# Reading an antibody's interface with an acyl carrier protein

The starting design is an antibody Fv that sits across the first helix of its target, the carrier domain of mitochondrial acyl carrier protein from Neurospora crassa. All structures and binding outcomes here are computed predictions, not laboratory measurements.

Target: DEVFSRIAQVLSGFDKVNDPKNITETAHFANDLGLDSLDTVEVVMAIEEEFSIEIPDKDADQIHSVDKAVEYILSQP

Starting design: VH: QVQLVQSGAEVKKPGASVKVSCKAFGYNFENGAIHWVRQAPGQGLEWVGWILIFIDDTRYAQKFQGRVTMTRDTSISTAYMELSRLRSDDTAVYYCARGLPVRRRIEVSWGQGTMVTVSS VL: DIQMTQSPSSVSASVGDRVTIACQASQYIANKLNWYQQRPGKAPQLLIYKASTLASGVPSRFSGSGSGTDFTLTINSLQPEDFATYYCQQDLSLPNTFGGGTKLEIK

Predicted starting complex, target first:
Amino acid sequence: DEVFSRIAQVLSGFDKVNDPKNITETAHFANDLGLDSLDTVEVVMAIEEEFSIEIPDKDADQIHSVDKAVEYILSQP
Amino acid sequence: QVQLVQSGAEVKKPGASVKVSCKAFGYNFENGAIHWVRQAPGQGLEWVGWILIFIDDTRYAQKFQGRVTMTRDTSISTAYMELSRLRSDDTAVYYCARGLPVRRRIEVSWGQGTMVTVSS
Amino acid sequence: DIQMTQSPSSVSASVGDRVTIACQASQYIANKLNWYQQRPGKAPQLLIYKASTLASGVPSRFSGSGSGTDFTLTINSLQPEDFATYYCQQDLSLPNTFGGGTKLEIK
């Protein structure tokens, strides 16, 4: 809900994401949004900043889609 | 250079509606959100809502829910705020503002404001 | 909604003074705290974001500190152009609520 909206805001700032229809609740960063591995690192970093959290590398490696990002954020205290 | 240019001042009667426009220049309008913030004369700033331009997602402060509609027209890089069933305490300057997070940096720009006066 | 409380509501000071403005959130907001300056008749302008990071072009005499619920804006060596109203704003959650403002007046 609000978490999705804020993640969508982050993704809208990436030039490679140029079709808003592709930003869905389950969008895969590489497969659906065309983001390479460096872009994915930048997305995770931007999410850390947006929500003021730290995502350990091991958890960051598992976040490759919008729903995984939402799930992670909602699991934080 | 980023610039937000708002429509001109409006005088309305109670019960009417007003639609304020906010035209964006100097950046990719589809990146991020446009926030609407108002300020009654002599008072502080009050967040009205936002529209996330890219996916047309809107969120409104509870006190405006049901009376405000935020829209955009990406073909002319313009966001709109419409406030209906106006009352005298809606008299305020209405600002649009953009915030765009870029690599742990926030760029914020404000429109010049639109005075909306609601009087009988 | 997260309520933001600023103090003082106004302060009188002289050029060259050091001024401190406080902002308190009703609940934890991490470092998601912005400070704005608004000169009479003008739109607000961003001074500080993420509690302590100066926005582009903002003089170094401005500084911000704090995290969690208690935040401070400090102006060192006050200049004539600094007489304005200052607002804090949280952006951890919607609505992105503002403090009530602190009017800084010339003594």

Heavy- and light-chain residues carry the prefixes H: and L:, and target residues carry none. Numbering is sequential along each chain.

In CDR-H2, H:Trp50 and H:Leu52 rest against Gln9, H:Asp57 hydrogen-bonds to Ser5, and H:Arg59 pairs with Asp1. The backbones of H:Gly32, L:Leu92 and L:Leu94 bond to Ser12, Arg6 and Glu2, respectively. Light-chain lysines reach a second patch around Glu49 and Glu50. Each candidate is built on the current lead, initially this design.

## The light chain and the first helix

What happens with tyrosine in place of L:Lys32 and tryptophan in place of L:Leu94? The candidate scores below the start. The lysine bonds to the backbone of Glu50, and the leucine lies against Glu2. With both aromatics, the antibody cannot be placed reliably, and neither change can be blamed alone.

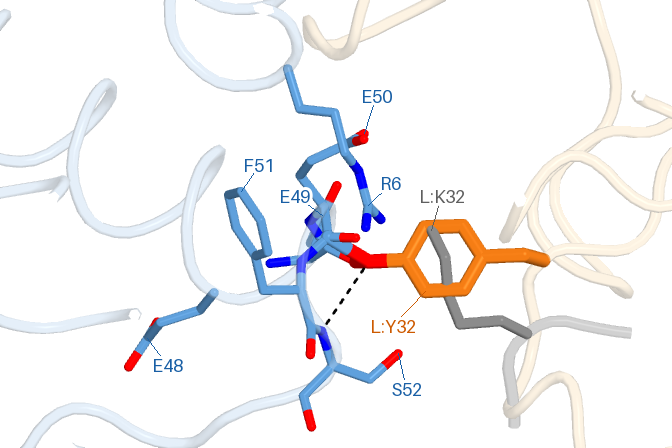
Tyrosine in place of L:Lys32 near Arg6, Glu50 and Ser52, with the old side chain gray, the new one orange and target residues blue. Here and below, any dashes link polar atoms that lie close in one sampled model; some don't hold up in repeat predictions, and the text doesn't count them.

How about tyrosine in place of L:Asn96? This also scores below the start. The CDR-L3 asparagine has no consistent target contact and the new pose is uncertain, so contacts do not explain the drop.

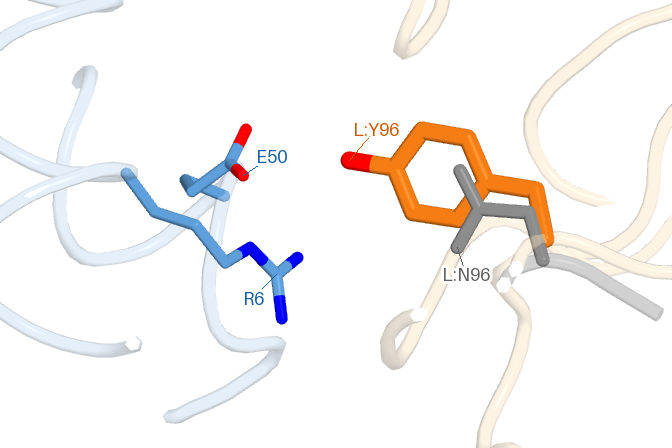
Tyrosine in place of L:Asn96, with Arg6 and Glu50.

Does isoleucine in place of H:Leu52 matter? It scores about level with the start and is not kept. Both isomers touch Gln9, with isoleucine trading Ala8 for Ser5, so either hydrophobic shape seems to fit this helix face.

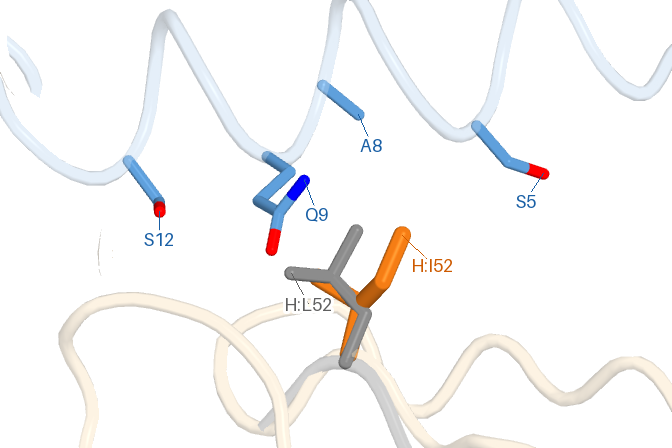
Isoleucine in place of H:Leu52, beside Ser5, Ala8 and Gln9.

What about tyrosine in place of H:Trp50? It scores below the start. Tryptophan covers Gln9, whereas tyrosine yields no dependable pose. The broader ring may supply packing that the smaller one cannot.

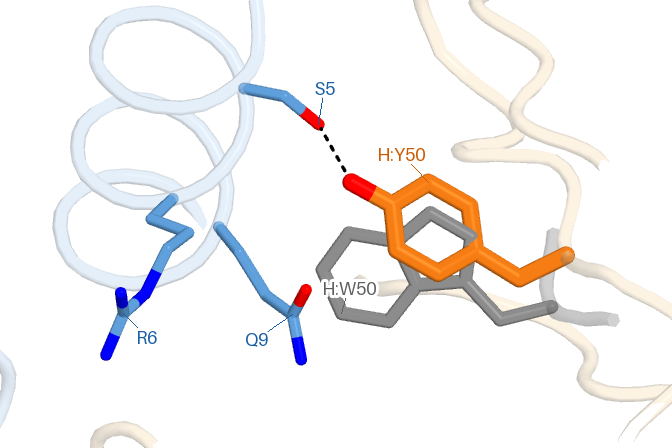
Tyrosine in place of H:Trp50, beside Ser5, Arg6 and Gln9.

How does tyrosine in place of L:Lys50 fare? It scores about the same, and the start remains the current lead. A CDR-L2 salt bridge to Glu49 becomes a glancing touch, suggesting that this charge pair contributes little.

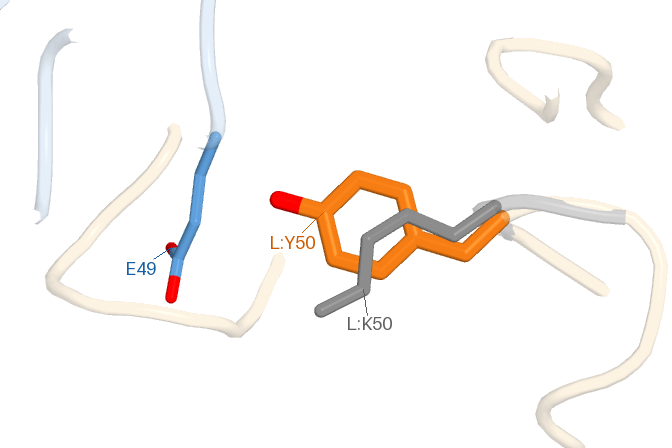
Tyrosine in place of L:Lys50, next to Glu49.

## The heavy-chain loops and their neighbors

What comes of tyrosine in place of H:Asn31 with aspartate in place of H:Arg104? The pair scores below the start. The asparagine grazes Ser12 and Gly13, while the arginine leans on Glu49. Aspartate might be repelled by that glutamate, but an uncertain pose and the paired changes leave the cause open.

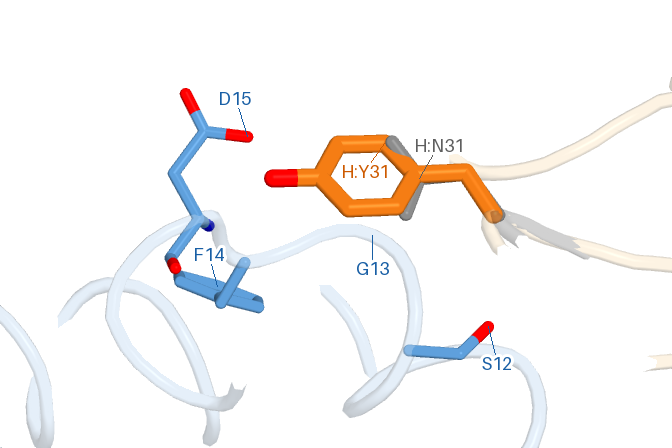
Tyrosine in place of H:Asn31, overlaid on the earlier pose near Ser12 and Gly13.

And alanine in place of H:Phe54? This scores far above the start and becomes the current lead. The CDR-H2 phenylalanine spreads over Ser12, Val17 through Pro20, and Ile23, whereas alanine touches just Pro20 and Lys21. H:Glu30 gains a salt bridge to Lys21, despite nearing Asp19, and H:Leu52 reaches Ser5. The ring, for all its contacts, probably keeps the loops from seating well.

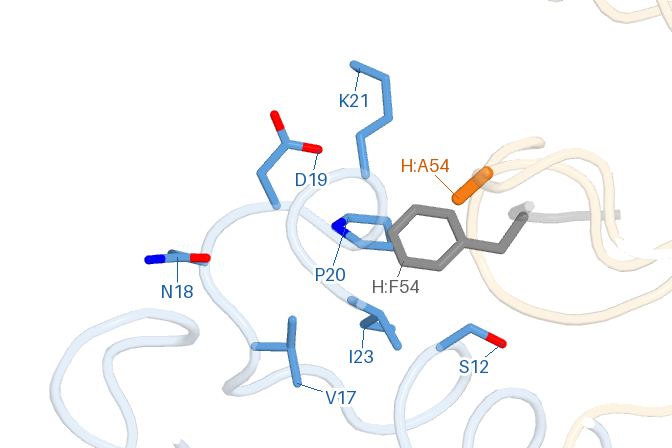
Alanine in place of H:Phe54, with Ser12, Pro20, Lys21 and Ile23.

What follows from glycine in place of both H:Asp57 and L:Leu94? The candidate scores far below the current lead, with no trustworthy pose. It removes the side chain bonding to Ser5 and the one covering Glu2 and Arg6. Either loss, or added loop flexibility, could be responsible.

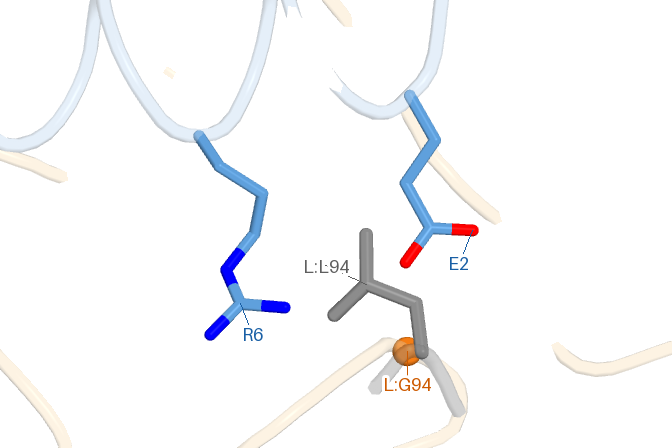
Glycine in place of L:Leu94, overlaid on the earlier pose beside Glu2 and Arg6.

How do aspartate in place of H:Gly32 and isoleucine in place of H:Leu52 do together? They score far below the current lead. Glycine's backbone bonds to Ser12 give way to an aspartate bond to Gln9, isoleucine misses Ala8, and H:Ala54 leaves Lys21. Isoleucine was tolerated earlier, which casts suspicion on aspartate in this setting, though the combination may be at fault.

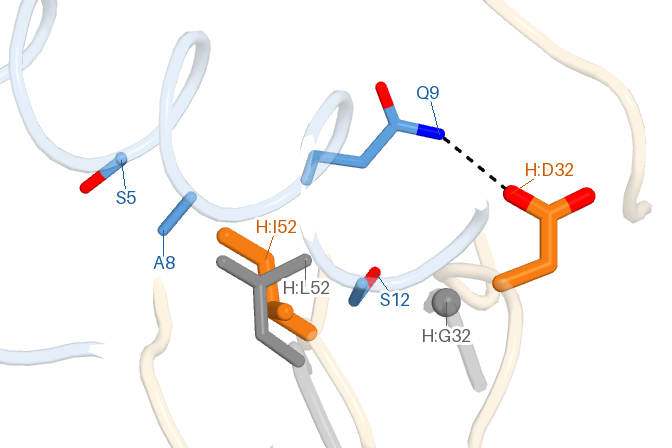
Aspartate in place of H:Gly32 and isoleucine in place of H:Leu52, along Ser5, Ala8, Gln9 and Ser12.

What of serine in place of H:Glu30 with histidine in place of H:Leu100? This scores far below the current lead. Serine cannot reproduce the salt bridge to Lys21, and histidine puts a polar ring where leucine meets Gly13. Either could hurt, but the new pose is too doubtful to interpret.

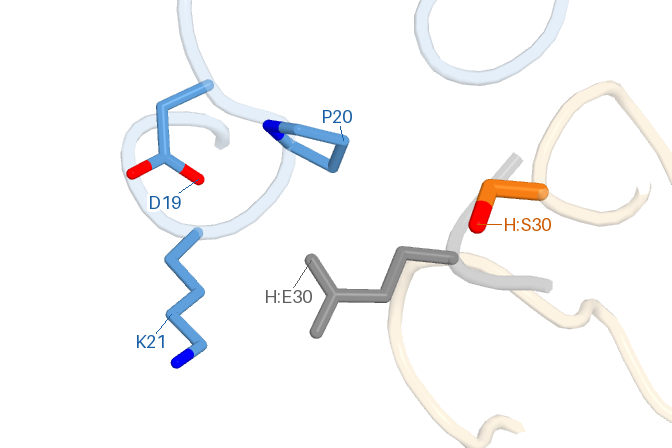
Serine in place of H:Glu30, near Asp19, Pro20 and Lys21.

## The acidic patch

Does glycine in place of H:Arg104 make a difference? It scores on a par with the current lead and is not adopted. By now this CDR-H3 arginine only brushes Met45 and Glu49, and glycine still skims Glu49, so the side chain appears dispensable.

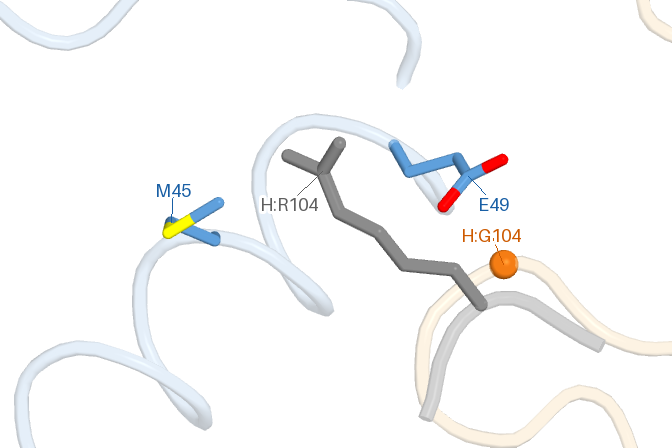
Glycine in place of H:Arg104, near Met45 and Glu49.

What about threonine in place of H:Val102 and arginine in place of L:Lys32? Together they score below the current lead. Threonine exchanges a faint contact with Gly13 for one with Glu49. Arginine keeps the Glu50 salt bridge and adds a bond to the Glu49 backbone, but remains near positively charged Arg6. Elsewhere H:Ala54 loses Lys21. These mixed shifts offer no clear explanation.

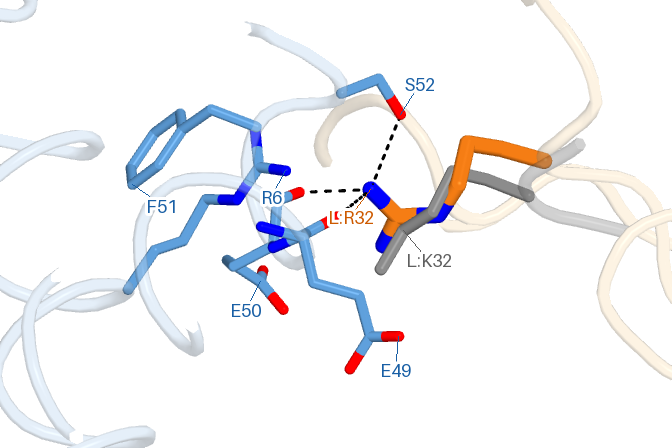
Arginine in place of L:Lys32, among Arg6, Glu49 and Glu50.

## Around Ser12

What happens with arginine in place of H:Asn31 and aspartate in place of H:Gly32? The candidate scores above the current lead, and both CDR-H1 changes carry forward. Where asparagine hardly reaches the target, arginine lies against Ser12 and Pro20 and bonds to the backbones of Ser12, Phe14 and Val17. Aspartate again trades Ser12 for Gln9. Arginine's long, hydrogen-donating side chain plausibly suits exposed carbonyls at the helix end, although its effect is not isolated.

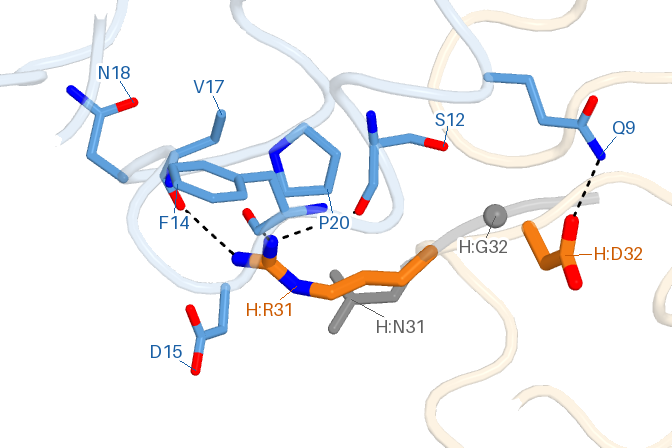
Arginine in place of H:Asn31 and aspartate in place of H:Gly32, with Gln9, Ser12, Phe14 and Val17.

How about glycine in place of H:Asp32, with tyrosine in place of L:Asn96? This scores above the current lead and replaces it. Glycine gives up the Gln9 bond and recovers its backbone bonds to Ser12, while H:Arg31 gains contact with Asp15. Tyrosine only grazes Glu50 and was unfavorable alone in the starting design, so glycine is the likelier, though unproven, contributor.

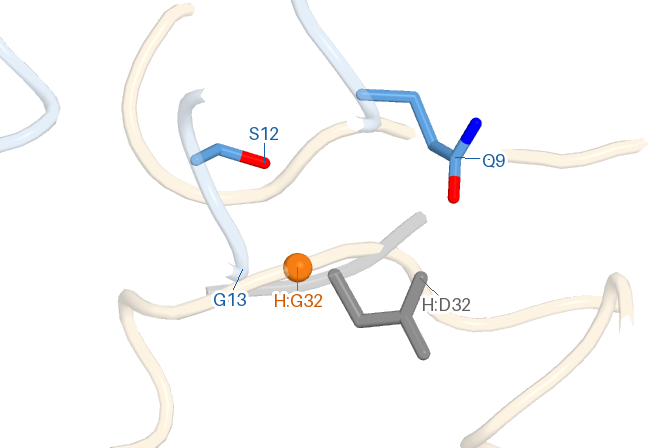
Glycine in place of H:Asp32, beside Gln9, Ser12 and Gly13.

## Ser5 and the light-chain loops

Where do asparagine in place of H:Asp57 and glycine in place of L:Tyr96 land? They score far below the current lead. Asparagine still bonds to Ser5, but glycine loses the light touch on Glu50, H:Arg59 slips from Asp1, and H:Gly32 loses its bond to the Ser12 backbone. Aspartate's charge may help position H:Arg59, though removing tyrosine could also matter.

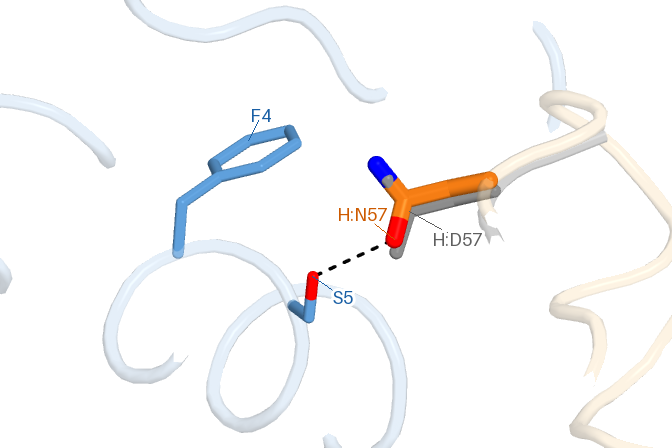
Asparagine in place of H:Asp57, beside Phe4 and Ser5.

What does isoleucine in place of L:Leu92 do? It scores roughly even with the current lead, which stays. The bond to Arg6 persists, presumably because it comes from the binder's backbone.

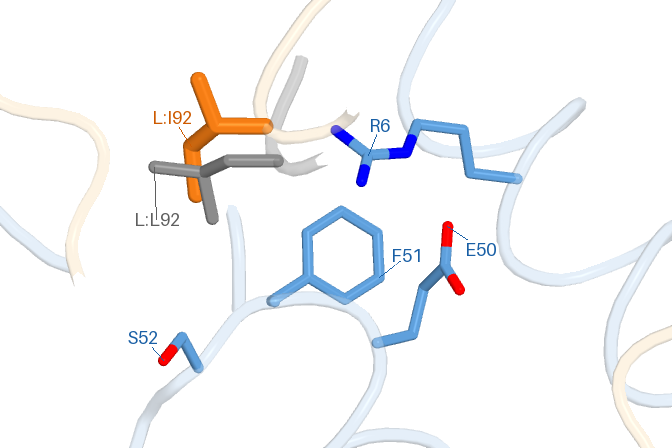
Isoleucine in place of L:Leu92, near Arg6, Glu50 and Phe51.

And glycine in place of H:Asp57 with aspartate in place of L:Lys32? The result scores far below the current lead. Neither the glycine nor H:Arg59 bonds to Ser5, although that arginine gains a salt bridge to Asp1. The new aspartate bonds to Ser52 instead of the Glu49 backbone. Both releasing Ser5 and adding negative charge near the acidic patch are plausible costs.

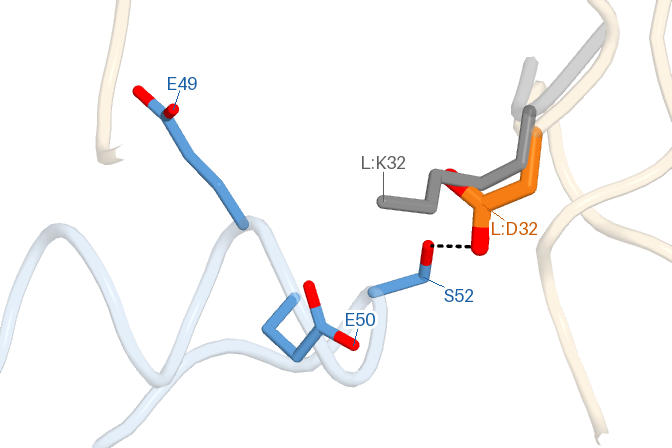
Aspartate in place of L:Lys32, with Glu49, Glu50 and Ser52.

How does asparagine in place of H:Asp57 fare alongside arginine in place of L:Ser93? The pair scores far below the current lead, and its pose is unresolved. The original aspartate holds Ser5, while the serine lightly touches Glu2 and Arg6. Losing the acid may unsettle CDR-H2, or Arg6 may repel the new arginine.

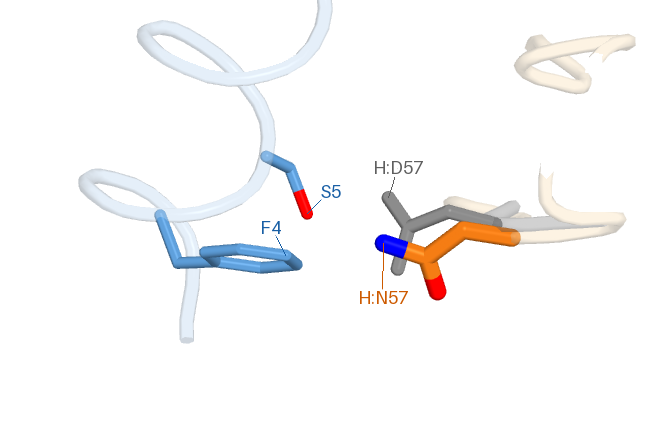
Asparagine in place of H:Asp57, overlaid on the earlier pose beside Phe4 and Ser5.

## The whole interface

The best design overall scores far above the start and has a confidently predicted interface. It carries arginine in place of H:Asn31, alanine in place of H:Phe54 and tyrosine in place of L:Asn96.

Final design: VH: QVQLVQSGAEVKKPGASVKVSCKAFGYNFERGAIHWVRQAPGQGLEWVGWILIAIDDTRYAQKFQGRVTMTRDTSISTAYMELSRLRSDDTAVYYCARGLPVRRRIEVSWGQGTMVTVSS VL: DIQMTQSPSSVSASVGDRVTIACQASQYIANKLNWYQQRPGKAPQLLIYKASTLASGVPSRFSGSGSGTDFTLTINSLQPEDFATYYCQQDLSLPYTFGGGTKLEIK

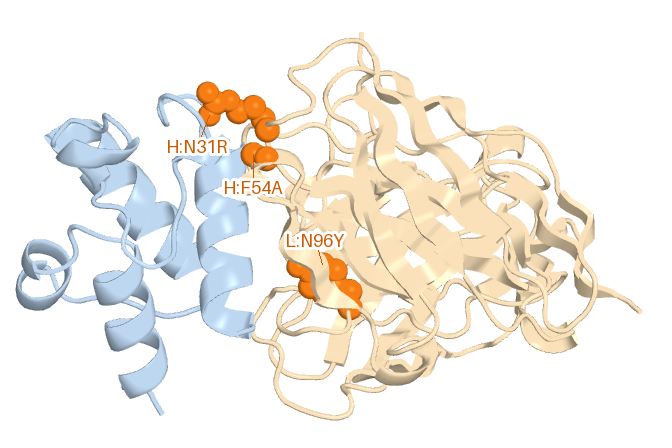
The final complex, with the target pale blue, the binder pale orange and side chains that differ from the start as orange spheres.

The predictions favor a binder that follows the first helix closely. The clearest preference is for small H:Ala54 against Pro20 and Lys21, with broad H:Trp50 and an aliphatic residue such as H:Leu52 over Gln9.

Paired changes give less direct support to H:Arg31 reaching the backbone beyond the helix, H:Gly32 lying against Ser12, H:Glu30 facing Lys21 and L:Leu94 covering Glu2. They also favor acidic H:Asp57 at Ser5, since every candidate lacking it falls far behind, even with asparagine there.

H:Arg104, L:Lys50 and L:Leu92 each tolerate the change tried alone. For predicted binding, avoid a bulky ring in place of H:Ala54 or a smaller one in place of H:Trp50, and be wary of removing the charge of H:Asp57 or putting acids opposite Glu49 and Glu50.